# Mutating a minibinder against a dTTP/UTP pyrophosphatase

The target is a dTTP/UTP pyrophosphatase from Bacillota, an enzyme that hydrolyzes nucleoside triphosphates.

Target sequence: MQPLILASRSPRRQELLKQVNIPFETMPSDVDESRYPKESSPTQYVETLACAKADHVLQQHPGRIVLGSDTVVVIGDKILGKPRDTEDAREMLKELSGQVHSVLTGVAILSDDRRTVFHGRADVRFYQLTDEDIQHYIDSGEPFDKAGAYGIQGLGAMLVEEIKGDYFTIVGMPVAQVVRAWRSFSQ

The binder is a 68-residue miniprotein with an N-terminal loop and two helices.

Starting sequence: QRIMSYEESTYEYYKEELEKFLKRTGGGPFEPEDQAYYDYLLQYFEKAKAEYEEYKRRERRRRGERHQ

Predicted structure:
């Protein structure tokens, strides 16, 4: 059986698939995310983008199984993407400080004749962060390629007081659900 | 545009991110926060490069064994 194509360049998602022994190859998606308004529900948004990314790759590789994914950080009525620059990262971390936010990761697993779409969710509480905490984290360089300006695995572990829900969704995908969905395709 | 292994894809990702960063910043000297991101990218690039080179060595051995 041919390996899954991961339609993502995310090193974290690749590591998750490797961790659970799903054989995969990668092909980045060229989807223009600006065409997808963030004002839809965050769940709908991440699932729609996951589908778009997987569809884009499947069109180029018919007969394959393609996994697309997208992650957002949600606080209040805002979706936080990757920070544009240092000031944006600082503003995001200040907003998350001492608050609960949600992390949502959409997944689409597509083939020519089958579509499975779902999401994972986790609620994350940050400690109240001082300006020094925020500057120390920014000085690691970690914020700049991550939604909400943080990742939980590296130095960002120091920011998190409590998690309710799926840890792996925060990392990059709800990997247990992915395993279960992929088994039905691989048979 | 091409399907890649985990090792090649990770190497290409960090290579491209580092190249974009250097183009955006003009290659230095960097402000402190830019230096932090550069150091982060360089660390992961060097790790990914080493893993990709080892992967290529393993693939060359595998191909050689098939021809013997």
């Amino acid at each position: 059986m041919q390996p899954l194509i991961l339609a993502s360049r995310s090193p974290r998602r690749q590591e998750l698939l490797k961790q659970v022994n799903i054989p995969f190859e990668t092909m980045p998606s060229d989807v223009d995310e600006s065409r997808y308004p963030k004002e839809s529900s965050p769940t709908q948004y991440v699932e729609t983008l996951a589908c778009a990314k997987a569809d884009h790759v499947l069109q180029q590789h018919p007969g394959r199984i393609v996994l697309g994914s997208d992650t957002v950080v949600v606080i209040g009525d805002k979706i936080l993407g990757k920070p544009r620059d240092t000031e944006d990262a600082r503003e995001m971390l200040k907003e998350l400080s001492g608050q609960v936010h949600s992390v949502l990761t959409g997944v689409a697993i597509l083939s020519d004749d089958r579509r499975t779409v779902f999401h994972g969710r986790a609620d994350v509480r940050f400690y109240q962060l001082t300006d020094e905490d925020i500057q120390h984290y920014i000085d690691s360089g970690e914020p700049f390629d991550k939604a909400g300006a943080y990742g939980i695995q590296g130095l960002g572990a120091m920011l998190v007081e409590e998690i309710k829900g799926d840890y792996f969704t925060i990392v990059g995908m709800p990997v247990a659900q992915v395993v279960r969905a992929w088994r039905s395709f691989s048979q | 545009q091409r399907i890649m292994s985990y090792e090649e894809s990770t190497y290409e990702y960090y290579k491209e991110e580092l190249e974009k960063f250097l183009k955006r910043t003009g290659g230095g000297p960097f402000e402190p926060e830019d230096q932090a991101y550069y150091d982060y990218l360089l660390q992961y690039f060097e790790k990914a490069k080493a893993e990709y080179e080892e992967y290529k060595r393993r693939e060359r051995r595998r191909r050689g064994e098939r021809h013997q």

The site has two parts. One includes the target's Arg9, the helix carrying Pro11 and Gln14, and the strand from Phe24 to Thr26; it meets the binder's N-terminal loop and first helix. The other spans the target's Gln135 to Lys146, with Thr86 and Arg90 nearby, and meets the second helix.

All structures and binding outcomes here are predicted, not measured. Each variant is made from the best design so far, called the parent, and compared with it.

## I3L, Y13E and E31N

The I3L/Y13E/E31N variant is predicted to bind less strongly. In the parent, binder Ile3 rests against the target's Ile5, Glu25 and His61, while binder Tyr13 covers the target's Arg9 and Pro11. Binder Glu31 makes no lasting contact. Losing the aromatic ring over the proline is a plausible cost, but the variant cannot be placed reliably, so its contacts are unknown.

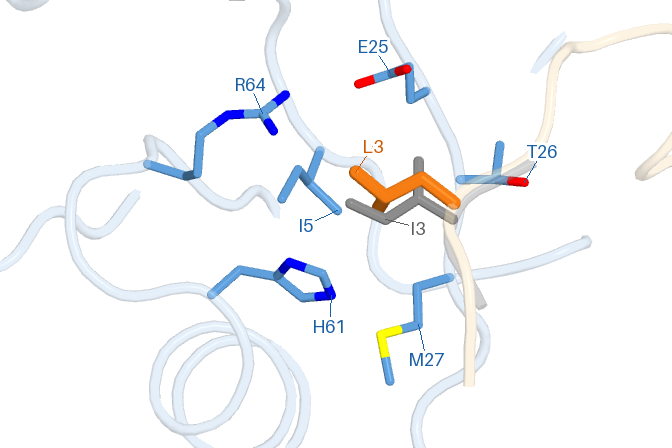
I3L near target Ile5, Glu25 and His61, with the old side chain in gray, the new one in orange and target residues in blue. These views use one predicted model apiece and draw its polar contacts as dashes; the description keeps to bonds found in a majority of the models.

## E16D and Y37R

The E16D/Y37R variant binds the target worse, according to the prediction. Binder Asp16 keeps the salt bridge that glutamate makes with target Arg9, and binder Arg37 lies against target Phe144 as the tyrosine does. With the same partners retained, the contacts do not explain the decline.

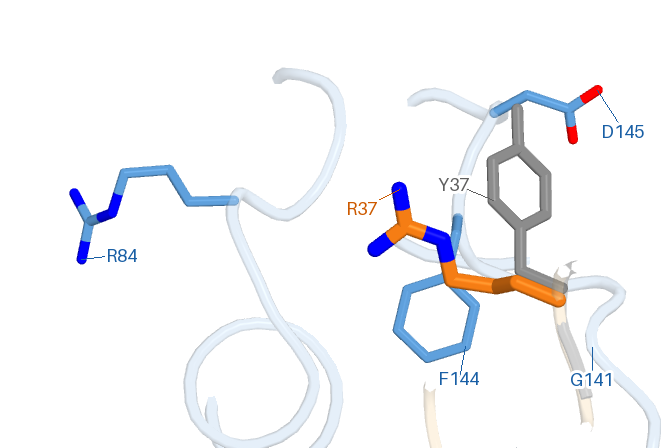
Y37R beside target Gly141, Phe144 and Asp145.

## Q1V and M4V

Applied to the parent, Q1V with M4V is expected to disfavor binding heavily. The parent's Gln1 only grazes target Met27, but its Met4 forms a backbone-to-backbone hydrogen bond with target Thr26 and leans on Pro28. The variant has no dependable placement. Valine can form the same backbone bond, so its short, branched side chain may be the problem, though neither mutation is tested alone.

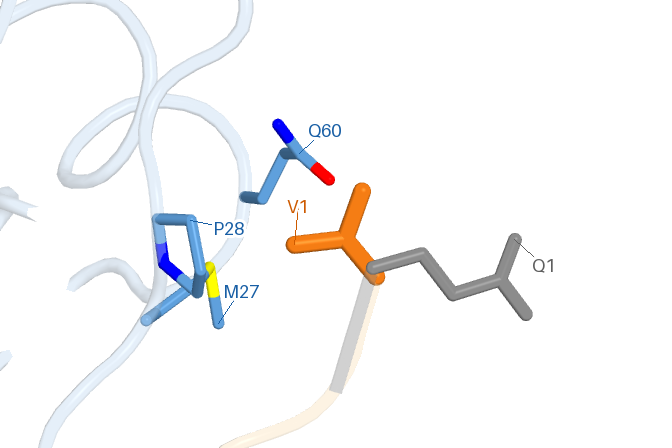
Q1V near target Met27, Pro28 and Gln60.

## A36L

The A36L variant's computed affinity for the target falls sharply. In the parent, Ala36 on the second helix sits against target Asp139. With leucine there, no trustworthy complex emerges. A reasonable inference is that the helix approaches the target too closely here to admit a larger side chain.

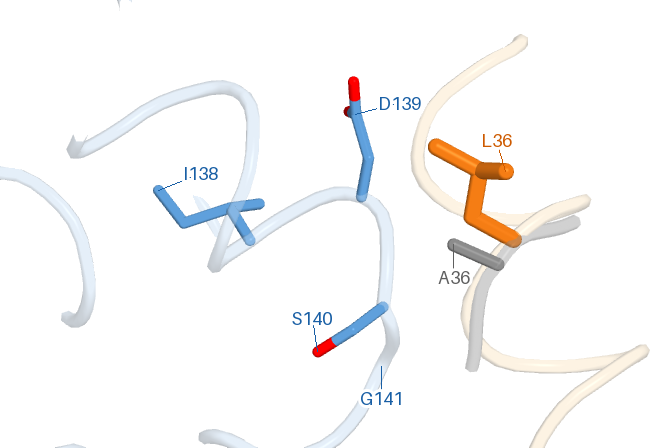
A36L facing target Ile138, Asp139, Ser140 and Gly141.

## I3L and Y37R

Against the parent, I3L with Y37R is predicted to make a poorer binder. Binder Leu3 still meets target Ile5, Glu25 and His61, and binder Arg37 still meets target Phe144. However, binder Glu33 loses its salt bridge to target Arg90 and its hydrogen bond to Gln135. The cost may therefore lie at a residue that is not mutated.

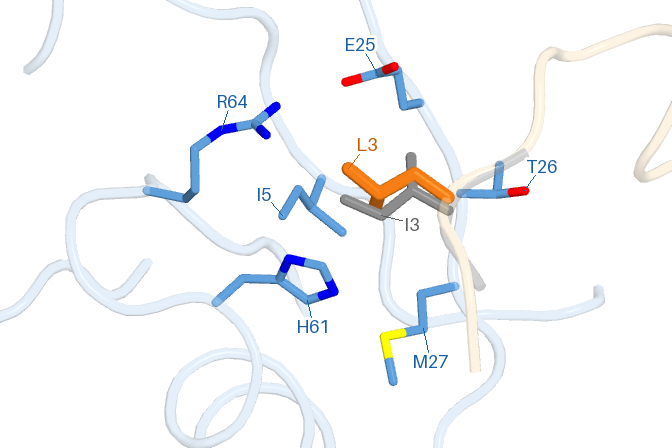
I3L among target Ile5, Glu25, Met27 and His61.

## T10L

Under T10L, the modelled interface becomes stronger. Binder Thr10 only brushes target Gln14, whereas leucine settles against target Pro11. A proline ring offers a nonpolar surface, which probably suits leucine better than the small, polar threonine. Binder Gln1 also gains contact with target Asp30. This variant becomes the parent.

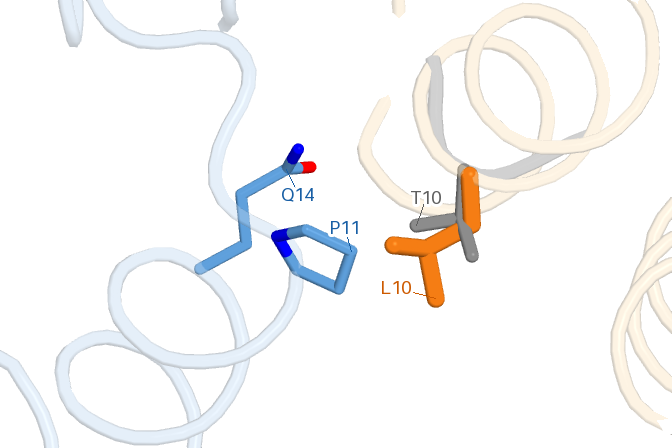
T10L beside target Pro11 and Gln14.

## R2H, Y6Q and Y14E

The R2H/Y6Q/Y14E variant is expected to bind far less strongly. Binder position 2 stays marginal to the interface. Binder Gln6 keeps the tyrosine's contacts with target Gln14 and Phe24 but loses Lys18, and binder Glu14 hardly reaches target Pro11, which Tyr14 covers. Elsewhere, binder Ser9 gains a hydrogen bond to target Thr26, while binder Gln1, Ile3 and Glu33 lose contacts. Stripping aromatic surface from the first helix is a likely cause, though the blame cannot be divided.

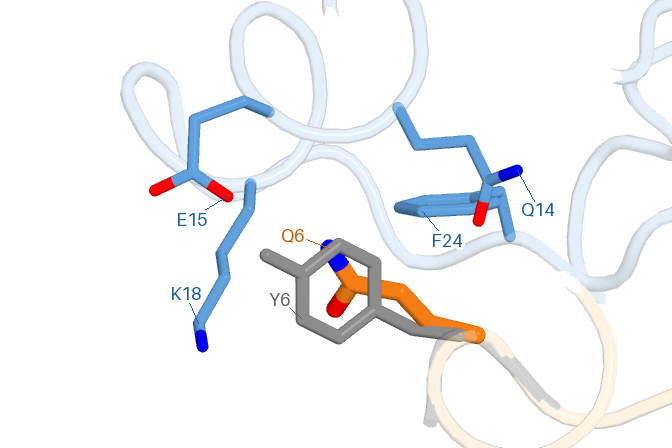
Y6Q near target Gln14, Glu15, Lys18 and Phe24.

## Q1R, S9Q and A36T

The Q1R/S9Q/A36T variant binds the target much worse in the prediction. The parent's Gln1 hydrogen-bonds to target Asp30, its Ser9 hydrogen-bonds to target Gln14 while touching Thr26, and its Ala36 abuts target Asp139. The variant's position on the target is too uncertain to read. All the replacements are larger, and crowding at position 36 would agree with A36L, but any of them could contribute.

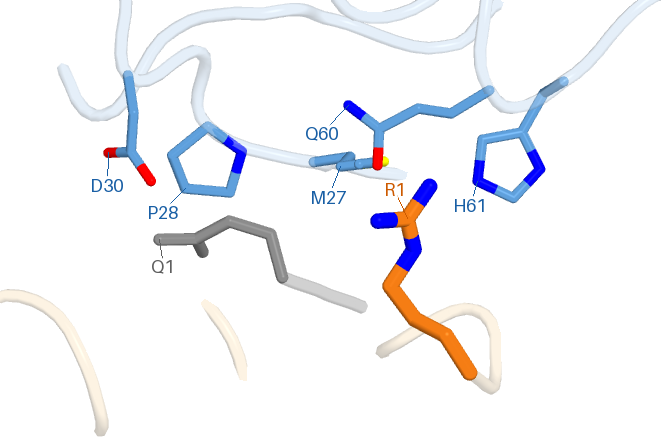
Q1R near target Met27, Pro28 and Asp30, with the variant overlaid on the parent's pose.

## I3L, Y37F and Y40R

Applied to the parent, I3L, Y37F and Y40R strongly disfavor predicted binding. Binder Leu3 loses target Met27, and binder Gln1 lets go of target Asp30. Binder Phe37 keeps target Phe144 and adds Gly141.

The largest contact change is at binder position 40. Tyrosine lies across the target's Gly141, Glu142 and Asp145 and hydrogen-bonds to Lys146, whereas arginine only hydrogen-bonds to the backbone of target Ser140. This suggests that a flat ring suits the loop better than a positive charge, despite the nearby acids, although Y40R is not isolated.

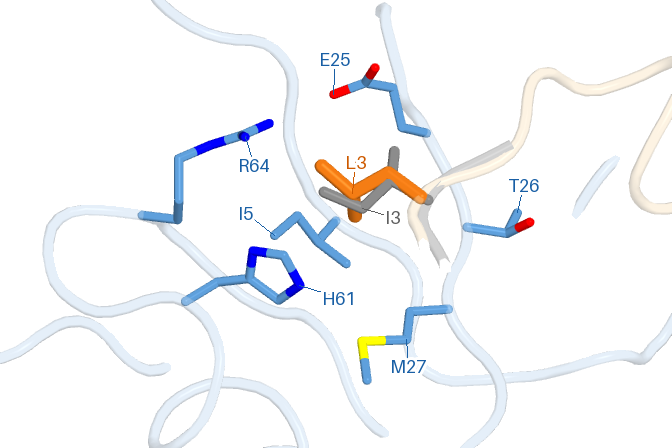
I3L with target Ile5, Glu25, Met27 and His61.

## R2K and Y37R

The R2K/Y37R variant's predicted affinity decreases. Binder Lys2, like the arginine it replaces, merely skims the target around Thr26 and Met27, and binder Arg37 retains target Phe144. Binder Gln1 and Glu33 lose their packing against target Asp30 and Ile138 respectively, which may reflect a small shift of the binder.

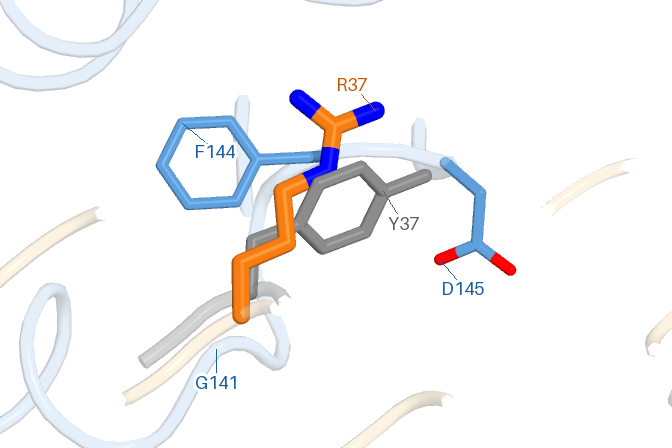
Y37R near target Gly141, Phe144 and Asp145.

## E16D, E33D and A36G

Against the parent, E16D, E33D and A36G are predicted to make a better binder. Binder Asp16 preserves the salt bridge to target Arg9. Binder Asp33 keeps only target Thr86, giving up the glutamate's contacts with Arg90, Gln135 and Ile138, but it also escapes the like charge of Asp139. Binder Gly36 lightly skirts target Asp139 to Gly141, and binder Tyr37 gains contact with Gly141.

Every mutation here shortens a side chain. Less crowding and less repulsion may let the second helix seat better, though no single change can take the credit. All three join T10L in the new parent.

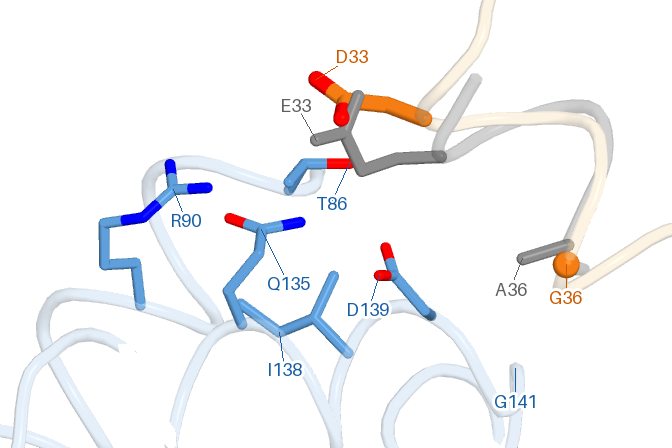
E33D and A36G near target Thr86, Arg90, Gln135, Ile138 and Asp139.

## D16W and G36T

Under D16W and G36T, the computed interface becomes much weaker. Binder Trp16 lies against target Arg9 but cannot replace the salt bridge, and binder Glu12 loses its backbone hydrogen bond with that arginine. Binder Thr36 presses on target Asp139, while binder Tyr40 loses its packing and hydrogen bond with target Asp145. Either the missing charge or the added bulk could be responsible.

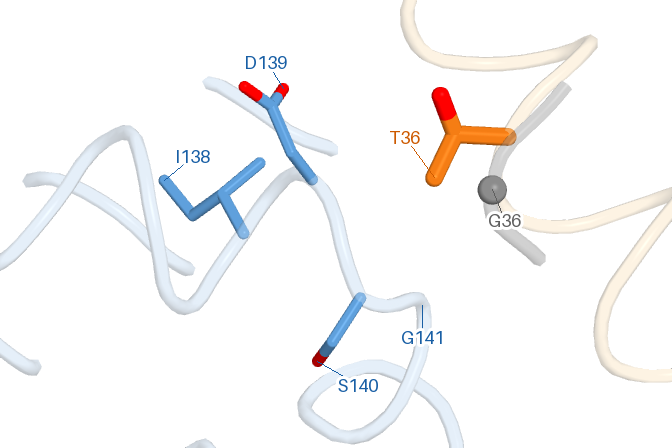
G36T facing target Ile138, Asp139, Ser140 and Gly141.

## G36Y

The G36Y variant is predicted to bind far less strongly. Tyrosine makes fuller contact with target Asp139 than glycine does, yet binder Tyr40 loses target Asp145, and binder Lys20 comes near the like charge of target Arg9. As a single mutation, this supports the inference that bulk at position 36 disturbs how the binder sits. A new local contact need not help the interface as a whole.

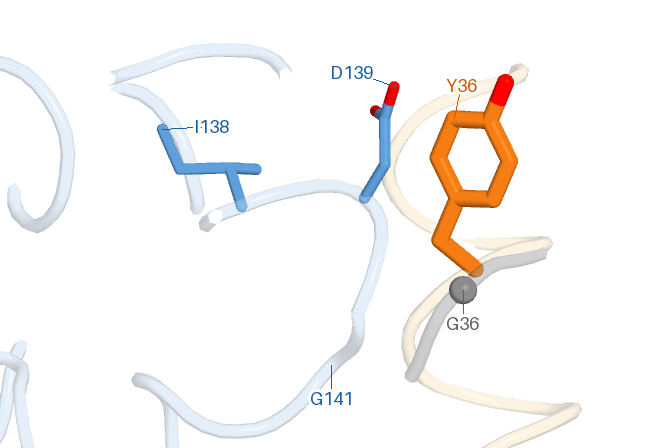
G36Y beside target Ile138, Asp139 and Gly141.

## I3L, Y37R and H67N

The I3L/Y37R/H67N variant is expected to bind the target about equally well. Binder Leu3 trades target Met27 for Ile5, binder Arg37 keeps target Phe144 but loses Gly141, and binder position 67 makes no stable contact either way. Binder Met4 and Tyr40 also lose target Pro28 and Asp145 respectively. These losses carry no evident net cost, and the parent stays.

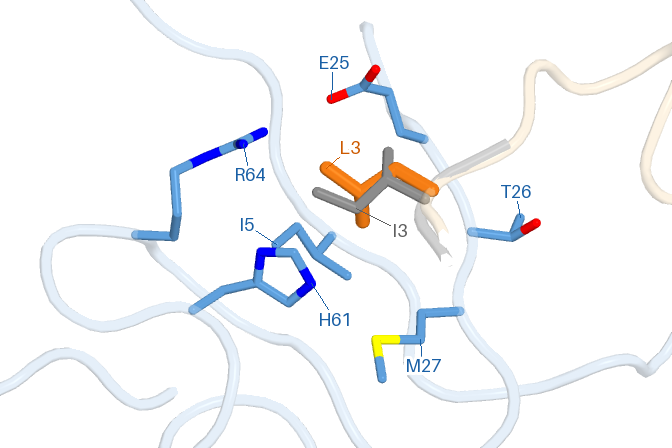
I3L surrounded by target Ile5, Glu25, Met27 and His61.

## Y37R

Applied alone to the parent, Y37R is computed to be binding-neutral. Arginine keeps target Phe144, as its long, flat-tipped side chain allows, but drops Gly141, and binder Tyr40 again loses target Asp145. That loss alone is thus unlikely to explain the large effect of G36Y. The earlier declines involving Y37R may reflect its companion mutations or the different parents. Tyr37 stays.

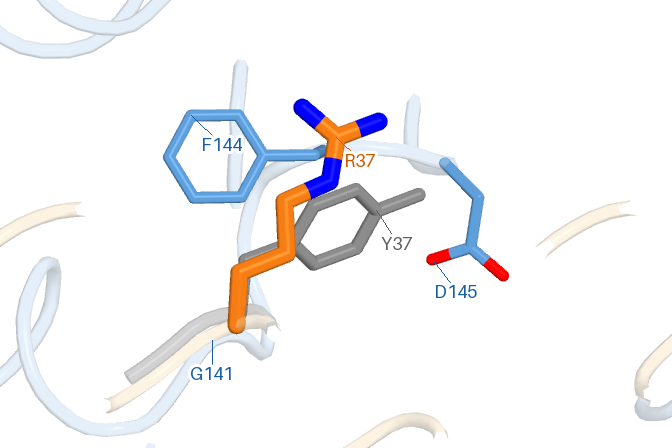
Y37R with target Gly141, Phe144 and Asp145.

## P32R, Y37R and A50V

The P32R/Y37R/A50V variant's predicted affinity is roughly maintained. Binder Pro32 has no persistent partner, whereas Arg32 forms a salt bridge with target Asp139. Binder Arg37 holds target Gly141 and Phe144, and binder position 50 stays out of the interface. The new bridge may be offset by binder Tyr40 losing target Asp145, or may simply add little. The parent is unchanged.

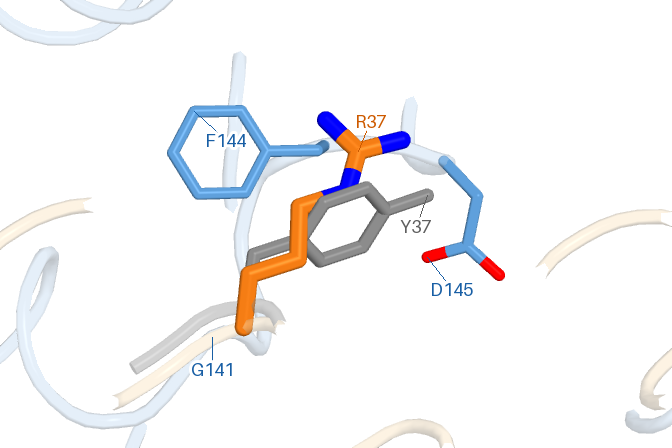
Y37R alongside target Gly141, Phe144 and Asp145.

## L10M and P32R

Against the parent, L10M with P32R is predicted to give a better binder. Where binder Leu10 meets only target Pro11, the longer, flexible methionine also reaches Gln14 and Glu15. Binder Arg32 bridges to target Asp139 and rests against Gln135, and binder Asp33 gains target Ile138. Broader packing and charge pairing could both help, but their shares are not separated. Both mutations are kept.

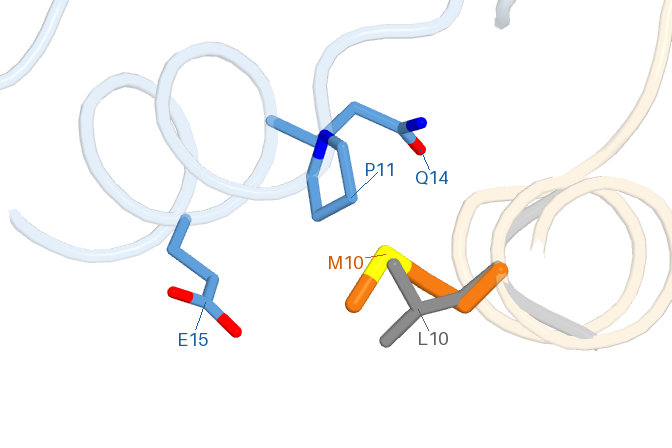
L10M beside target Pro11, Gln14 and Glu15.

## The design with T10M, E16D, P32R, E33D and A36G

This last variant is the best overall. It is predicted to bind far better than the starting design, and its interface is modelled with confidence.

Final sequence: QRIMSYEESMYEYYKDELEKFLKRTGGGPFERDDQGYYDYLLQYFEKAKAEYEEYKRRERRRRGERHQ

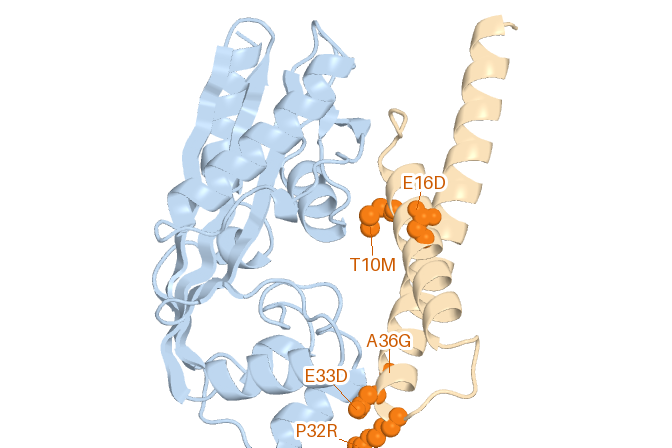
The final complex, with the target in pale blue, the binder in pale orange and side chains that differ from the start as orange spheres.

## What this target wants from a binder

Along the binder's first helix, the predictions favor nonpolar and aromatic cover for the target helix around Pro11: leucine or methionine at position 10, with Tyr6, Tyr13 and Tyr14 retained. An acid at binder position 16 pairs with target Arg9, and binder Ser9 hydrogen-bonds to target Gln14. The favored N-terminal loop keeps Gln1, Ile3 and Met4, the last bonding through its backbone to target Thr26.

On the second helix, the predictions favor a tiny residue at position 36, glycine in the best design, and tyrosine at 40 against the target loop from Gly141 to Lys146. Binder Arg32 complements target Asp139. Binder Asp33 reaches target Arg90 and Gln135 in the final model, although it also lies near Asp139. Position 37, against target Phe144, accepts tyrosine or arginine in the Gly36 parent.

The clearest thing to avoid is bulk at position 36, where single mutations sharply reduce predicted binding. Replacing Met4, the acid at 16, or the tyrosines at 6, 13, 14 and 40 also looks unfavorable, though that evidence comes only from combined mutations.